Engineer: The target is a DUF3828 domain-containing protein.

Target sequence: MKTIILLLLGLTVLSCKTTDSKSEPSKKETIQTFEPNYQVAIQFINDYLAYSNDFKSEVGLIEWVNKRTDVTVGFKAELKRIIDEAEKNDPELGLGFDPVLDAQDNPSKFEIDNTDSEYLIVKGVKWADFKLTLKLKFEENNWLINGSGIINVPEIKRIKR

Starting binder: MEYEFYRSWFAKRIRRKVLAMKKSGTLSEKSVEAIMKILKKYKKLGGSYPALSEEIRKALKEQ

Here is the predicted structure of the unmutated complex.
């Protein structure tokens, strides 16, 4: 006869289930405050080093960047503007340094040094004094590279060389 | 080594530009060869960018 009493208690359990505790996961999921995906930046910059160090490649910098799906339209546009302005000022030689690295030279690999909101500082694995600032942007549900070196990075955030 | 020759970002970019101009026909093979010799001469590019830059300018203008 204890089984019949358990069936009556089941009715009261349905009343307790009317609390909207499930709504908290939905409310949590609608909050768009989240940390940048810094791994996108590390992958991008190490892929760039592989490109830069491939001395047999005939792919130009603008073409290489334009084929990337992990950079913003704003990054592509600013890179082109910098290169075009340098070509206008010096038609024979153009830009004299790497605008992505803000340098004449580079390490073989980067690792994370420091993070601050949308900014990431990387350092050379075997060249820790070589540091570089990258900038991320959340766009269309993806974290993308929006800045590197002199590209879309405010001067105060750049590494002094 | 030939690898060291292309280490500098500037030298690498000039090499890529010159090879693209050869492919498109906007720079003669003679000028390409002259620029490649200049880049080999300055394969270690510490502090010498003005001299390298001037030699490359001359080679580009002479086509």
């Amino acid at each position: 006869m204890k089984t019949i009493i358990l069936l009556l208690l089941g009715l009261t359990v349905l009343s307790c289930k009317t609390t909207d505790s499930k709504s908290e996961p939905s409310k949590k999921e609608t909050i768009q405050t989240f940390e940048p995906n810094y791994q996108v930046a590390i992958q991008f910059i190490n892929d760039y080093l592989a490109y830069s160090n491939d001395f047999k490649s005939e792919v130009g910098l603008i073409e290489w960047v334009n084929k990337r799906t992990d950079v913003t339209v704003g990054f592509k546009a600013e890179l082109k503007r910098i290169i075009d302005e340098a070509e206008k000022n010096d038609p024979e030689l153009g830009l004299g340094f790497d605008p992505v690295l803000d340098a004449q030279d580079n390490p073989s690999k980067f690792e994370i040094d420091n993070t601050d909101s949308e900014y990431l500082i990387v350092k050379g694995v075997k060249w820790a004094d070589f540091k570089l600032t990258l900038k991320l942007k959340f766009e269309e549900n993806n974290w993308l590279i929006n800045g590197s070196g002199i590209i879309n990075v405010p001067e105060i955030k750049r590494i002094k060389r | 080594m030939e690898y060291e020759f292309y280490r500098s970002w500037f030298a690498k970019r000039i090499r890529r530009k010159v090879l693209a101009m050869k492919k498109s026909g906007t720079l003669s093979e003679k000028s390409v060869e002259a620029i490649m010799k200049i880049l080999k001469k300055y394969k270690k590019l510490g502090g010498s960018y003005p001299a390298l830059s001037e030699e490359i300018r001359k080679a580009l203008k002479e086509q």

Analyst: All structures and binding outcomes here are computed, not measured.

Engineer: How would binding shift if the binder took on Lys12→Ile?

Analyst: It would probably not shift. Neither version settles convincingly on the target, so the starting binder remains the working design.

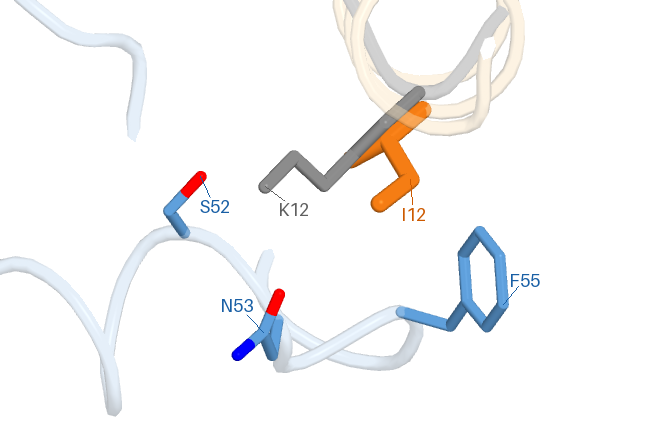
Lys12→Ile near target Ser52, Asn53 and Phe55, with the old side chain gray, the new one orange and target residues blue. The close-ups each come from a single predicted structure, whose polar contacts are dashed; some don't hold up in repeat predictions, and the text doesn't count them.

Engineer: Does the binder bind better with Arg57→Leu?

Analyst: No, predicted binding is about the same. This third-helix edit leaves the binder's placement just as uncertain, so Arg57 stays.

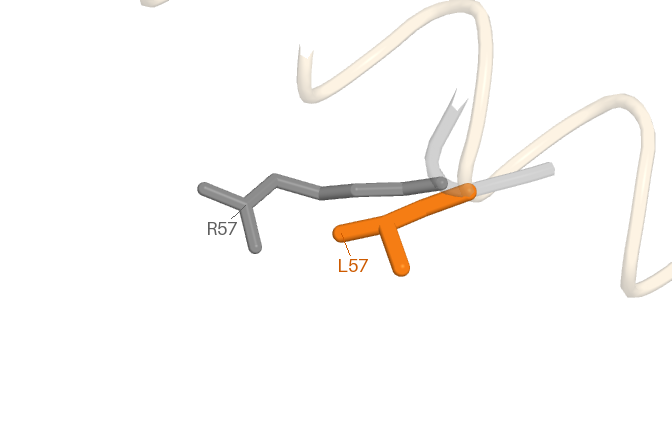
Arg57→Leu, with the old binder overlaid on the new pose.

Engineer: Imagine a mutant differing only by Trp9→Tyr. How would its affinity compare?

Analyst: Predicted affinity is higher, making this the working design. The binder now has a defined placement, with Tyr9 in its first helix against target Leu61, Phe97, Asp98 and Pro99. The smaller ring may fit this largely hydrophobic patch better.

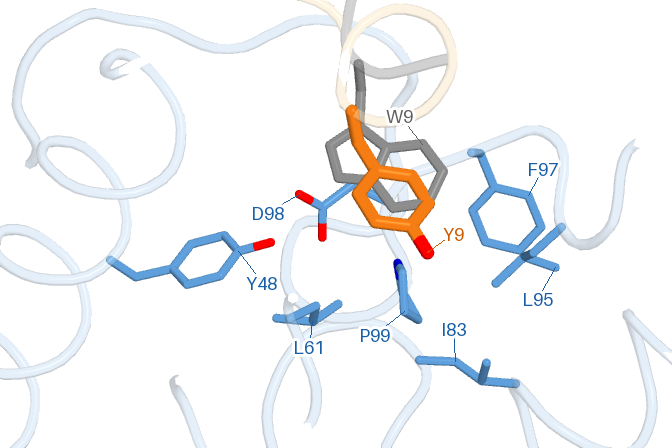
Trp9→Tyr among target residues including Leu61, Phe97, Asp98 and Pro99.

Engineer: If Arg7→Leu and Lys40→Glu were adopted, would they be worth keeping?

Analyst: Yes, predicted binding improves greatly, and both carry forward. In a binder loop, Arg7 rested against target Asp105, whereas Leu7 contacts target Gln104 and hydrogen-bonds with it backbone to backbone. Binder Phe5 gains a similar bond to target Asn106 and touches Asn53 and Ser108, suggesting strand pairing. Binder position 40 makes no lasting contact either way, but neither edit is tested alone.

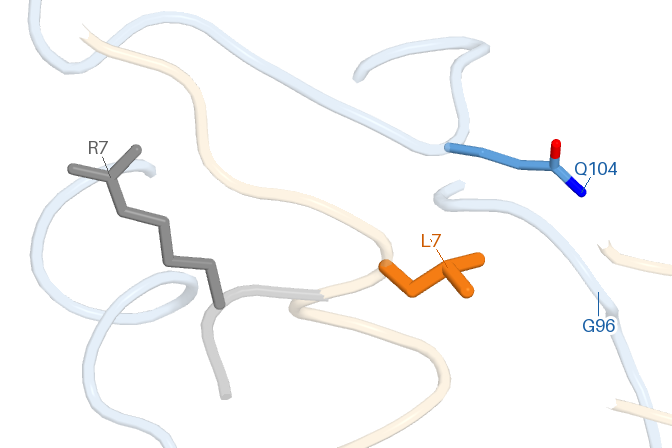
Arg7→Leu near target Gly96 and Gln104, with the old binder overlaid on the new pose.

Engineer: Would you keep or drop a mutant with Ser8→Lys and Ile14→Met?

Analyst: Either way, predicted binding hardly shifts, so the working design stands. Lys8 retains serine's hydrogen bond to target Asn53 and adds a backbone bond to Gln104, while Met14 touches target Leu93 as isoleucine did. Binder Phe5 loses its new contacts, perhaps offsetting any gain.

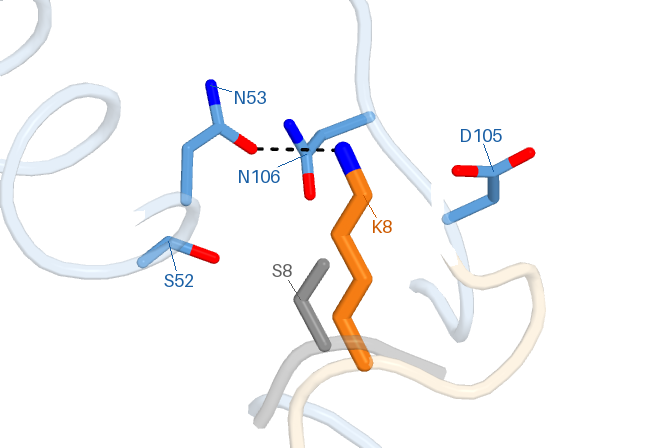
Ser8→Lys beside target Ser52, Asn53, Asp105 and Asn106.

Engineer: How would binding shift with Glu4→Tyr and Lys12→Tyr?

Analyst: It would likely weaken sharply, and the binder can no longer be placed reliably. Glu4 only grazed target Asn106 and Trp127, but Lys12 hydrogen-bonded to the backbone of target Tyr51 and Ser52 and lay against Phe55. A bulky ring may be unable to replace that flexible amine, though either edit could be responsible.

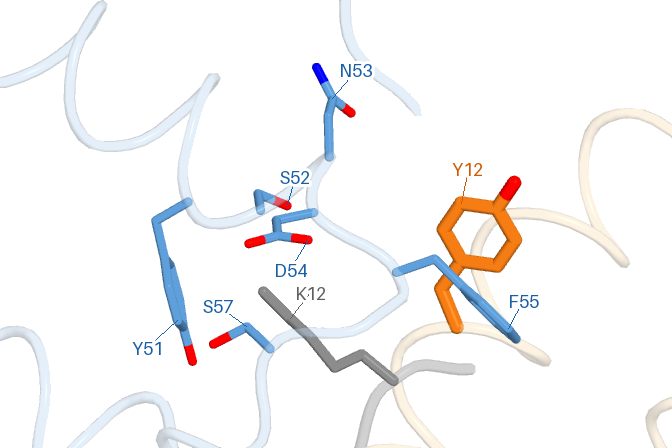
Lys12→Tyr near target residues including Tyr51, Ser52 and Phe55.

Engineer: Does the binder bind better with Lys43→Ile and Ile56→Met?

Analyst: No, it is predicted to bind far worse. Position 43, in the second helix, still meets target Phe55, but Met56, in the third, only brushes target Leu93, where isoleucine sat snugly. Binder Phe5 also loses its backbone bond to target Asn106. Altered helix packing may be disturbing the strand.

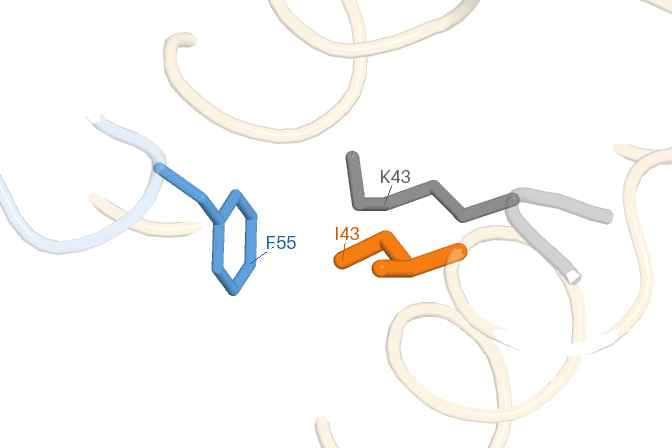
Lys43→Ile beside target Phe55.

Engineer: Imagine the working design with just Phe5→Val and Tyr6→Lys. How would affinity compare?

Analyst: It is predicted to be higher, and both edits are kept. Val5 preserves the contact with target Asn53 and the backbone bond to Asn106, while Lys6 rests against target Asp105, which tyrosine only skimmed. Position 5 gives up target Ser108, but binder Glu2 and Tyr3 now hydrogen-bond to it, and Tyr3 reaches target Lys126. Valine's preference for strands and lysine's charge near an aspartate may both help.

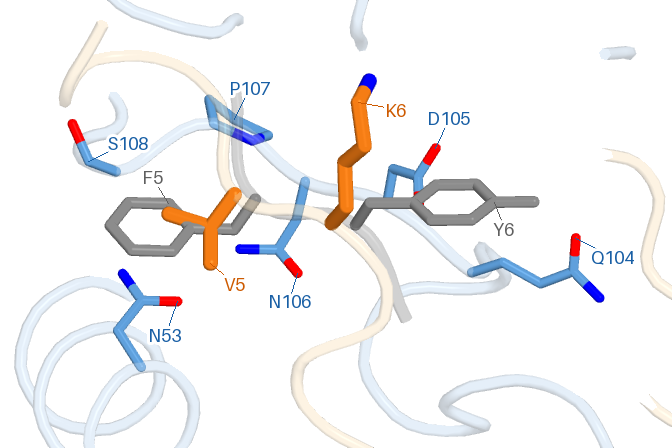
Phe5→Val and Tyr6→Lys alongside target Asn53 and Gln104 through Ser108.

Engineer: Would Val5→Tyr and Tyr9→Ile be worth adopting?

Analyst: No, modelled binding declines steeply. Tyr5 keeps valine's contacts, but binder Glu2 and Tyr3 let go of target Ser108. Ile9 touches target Tyr51, Leu61 and Asp98 while losing Phe97 and Pro99, perhaps because it lacks the ring's reach. Either loss could matter.

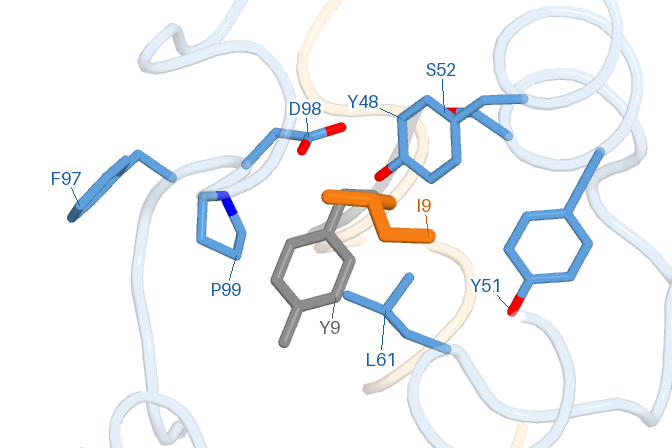
Tyr9→Ile among target residues including Tyr51, Leu61, Phe97 and Pro99.

Engineer: Would you keep or drop Ser8→Lys on its own?

Analyst: Drop it, as predicted binding suffers badly. Ser8, early in the first helix, touched target Ser52 and hydrogen-bonded to Asn53 and Asn106. Lysine keeps only Asn53 of these and adds a backbone bond to Gln104, while the binder's N-terminus loses target Ser108 and Lys126. The earlier Lys8 mutant had no such Glu2 and Tyr3 contacts to lose, which may explain its milder outcome.

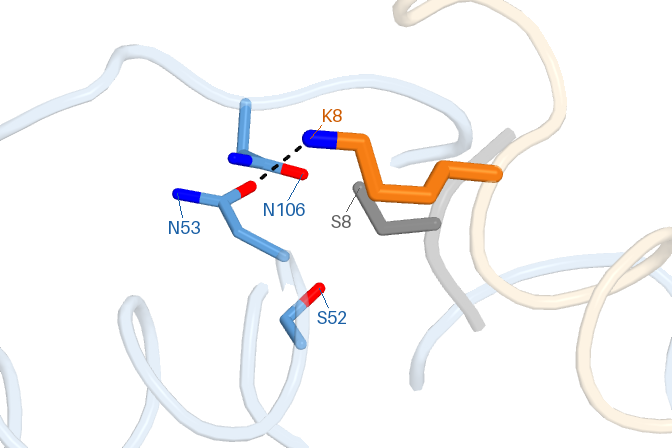
Ser8→Lys beside target Ser52, Asn53 and Asn106.

Engineer: How would binding shift with Met21→Arg?

Analyst: It would likely weaken. Neither side chain at this first-helix position stays in touch with the target, so direct contacts don't explain it. Elsewhere, binder Ser8 loses its bond to target Asn106, and binder Lys17 trades target Glu92's backbone for a salt bridge with Glu87.

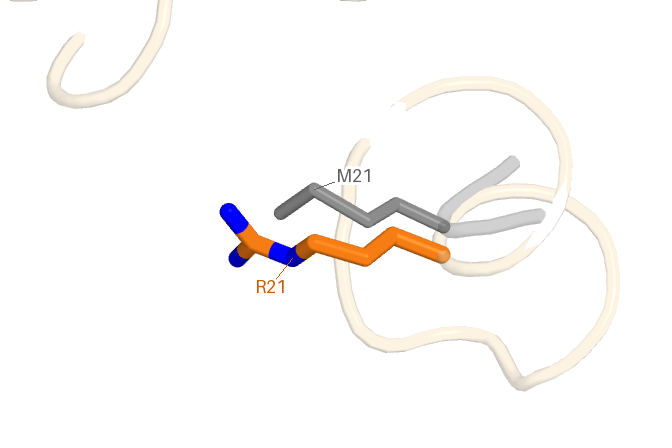
Met21→Arg, with no target residue near enough to draw.

Engineer: Does the binder bind better with Arg16→Ile and Leu19→Lys?

Analyst: No, the prediction is worse. Position 16 still touches target Glu58, and Lys19 forms a salt bridge with it where leucine had no lasting contact. Earlier in that helix, however, binder Ser8, Phe10 and Ala11 lose their links to target Asn106, Gly96 and Phe55, respectively. The new bridge apparently cannot compensate.

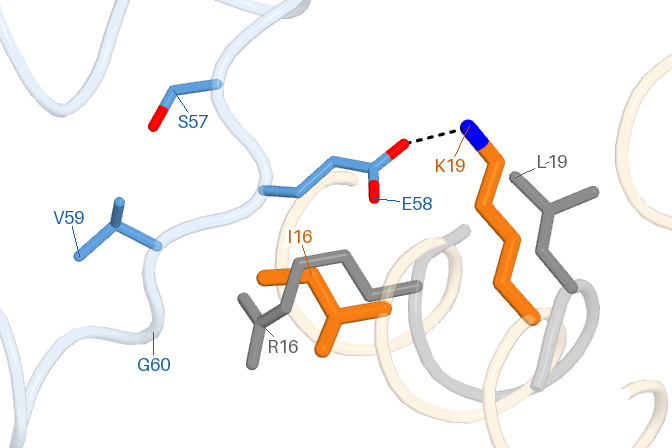
Arg16→Ile and Leu19→Lys near target Ser57 through Gly60.

Engineer: Imagine changing only Arg13→Ser. How would affinity compare?

Analyst: Expected affinity is lower. From the first helix, Arg13 formed a salt bridge with target Glu87, hydrogen-bonded to the backbone of Leu93 and Leu95, and lay against Gly94. Serine keeps none of this, presumably because it is short and uncharged.

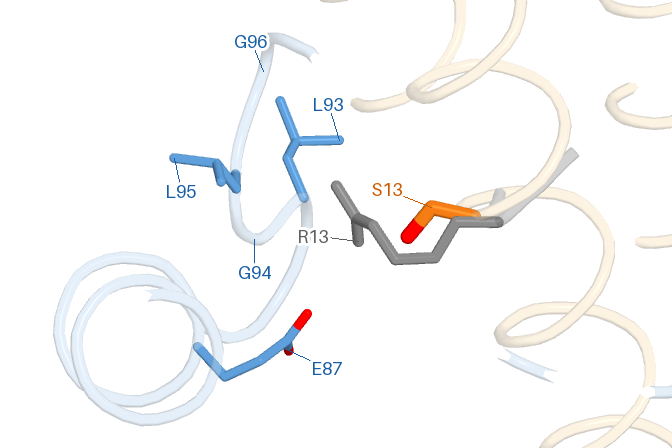
Arg13→Ser facing target Glu87 and Leu93 through Gly96.

Engineer: If Met21→Arg and Lys43→His were adopted together, would they be worth keeping?

Analyst: No, predicted binding falls sharply. Arg21 remains off the interface and His43 touches target Phe55 as lysine did, yet the binder's N-terminus loses target Ser108 and Lys126. Arg21 alone costs less, suggesting that histidine adds harm, though its own contact doesn't show why.

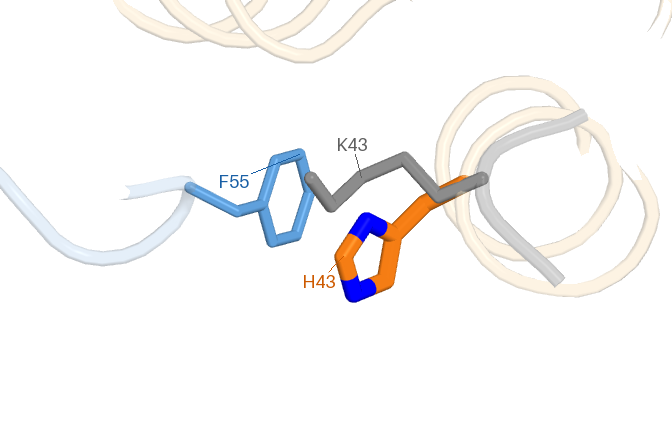
Lys43→His beside target Phe55, with the old binder overlaid on the new pose.

Engineer: Would you keep the Glu4→Asp mutant or drop it?

Analyst: Drop it, since computed binding suffers. Both side chains touch target Trp127 and sit near the like charge of Asp105, but binder Glu2 loses its backbone bond to target Ser108. Aspartate suits strands less well, which may loosen this end.

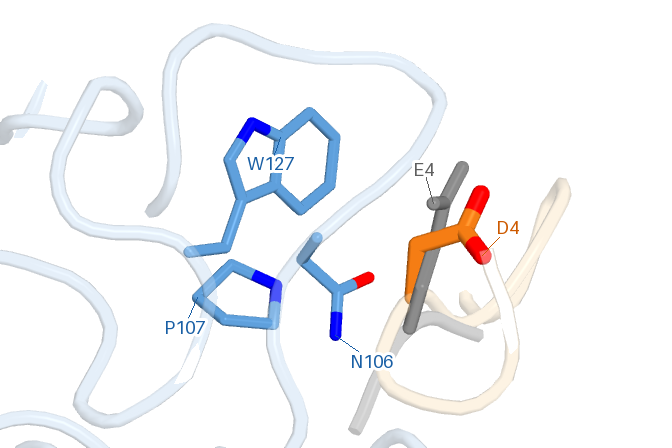
Glu4→Asp near target Asn106, Pro107 and Trp127.

Engineer: How would binding shift with Ile14→Met and Lys43→His?

Analyst: It would likely weaken. The positions still touch target Leu93 and Phe55, respectively, but binder Ser8 loses target Ser52 and Asn106, and binder Phe10 loses target Gly96. The first helix may sit differently, though neither edit can be singled out.

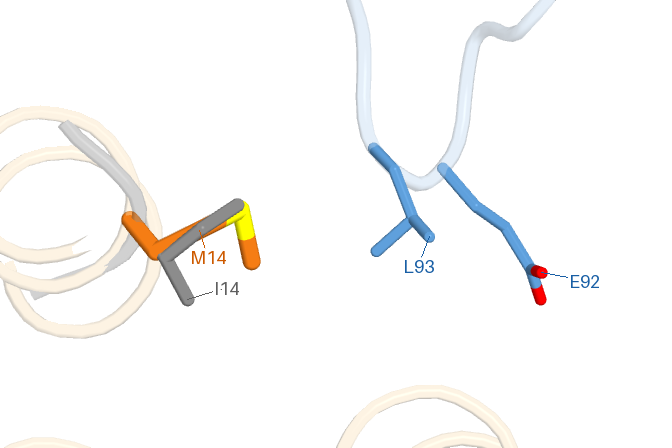
Ile14→Met beside target Glu92 and Leu93.

Engineer: Which design comes out best overall?

Analyst: The working design, carrying Phe5→Val, Tyr6→Lys, Arg7→Leu, Trp9→Tyr and Lys40→Glu. It has a confidently modelled interface and is predicted to bind far better than the start.

Final binder: MEYEVKLSYFAKRIRRKVLAMKKSGTLSEKSVEAIMKILEKYKKLGGSYPALSEEIRKALKEQ

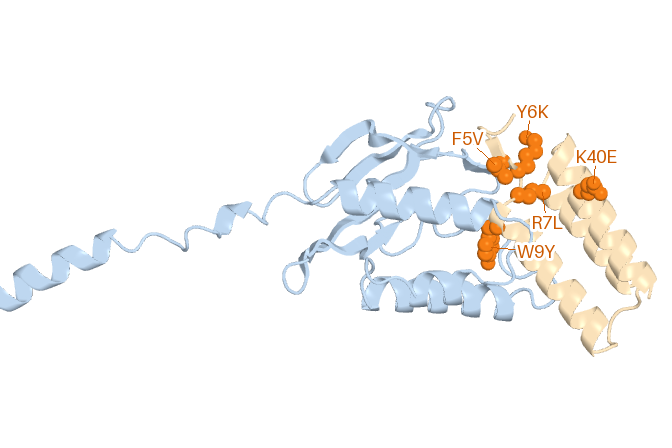
The final complex, with the target pale blue, the binder pale orange and side chains that differ from the start as orange spheres.

Engineer: What does this target want from a binder?

Analyst: The predictions favor an N-terminal strand whose backbone pairs with target Gln104 through Ser108. On the binder, that goes with glutamate over aspartate at 4, valine and lysine together at 5 and 6, and leucine at 7.

In the following helix, they favor a small hydrogen-bonding serine at 8 and tyrosine at 9 for the patch around target Leu61, Phe97 and Pro99. Long, positive side chains at 12 and 13 reach the target's backbone, with Arg13 also pairing with target Glu87. Binder Ile14 and Ile56 supply hydrophobic contact with target Leu93, binder Lys43 lies against target Phe55, and binder Arg57 forms salt bridges with target Asp90 and Glu92.

They argue against lengthening binder position 8 to lysine, shortening Arg13, or putting arginine at 21, especially alongside histidine at 43. Several mutants gain a salt bridge yet are predicted to bind worse, so preserving the strand pairing and the helix's existing contacts appears to matter more than adding charge pairs.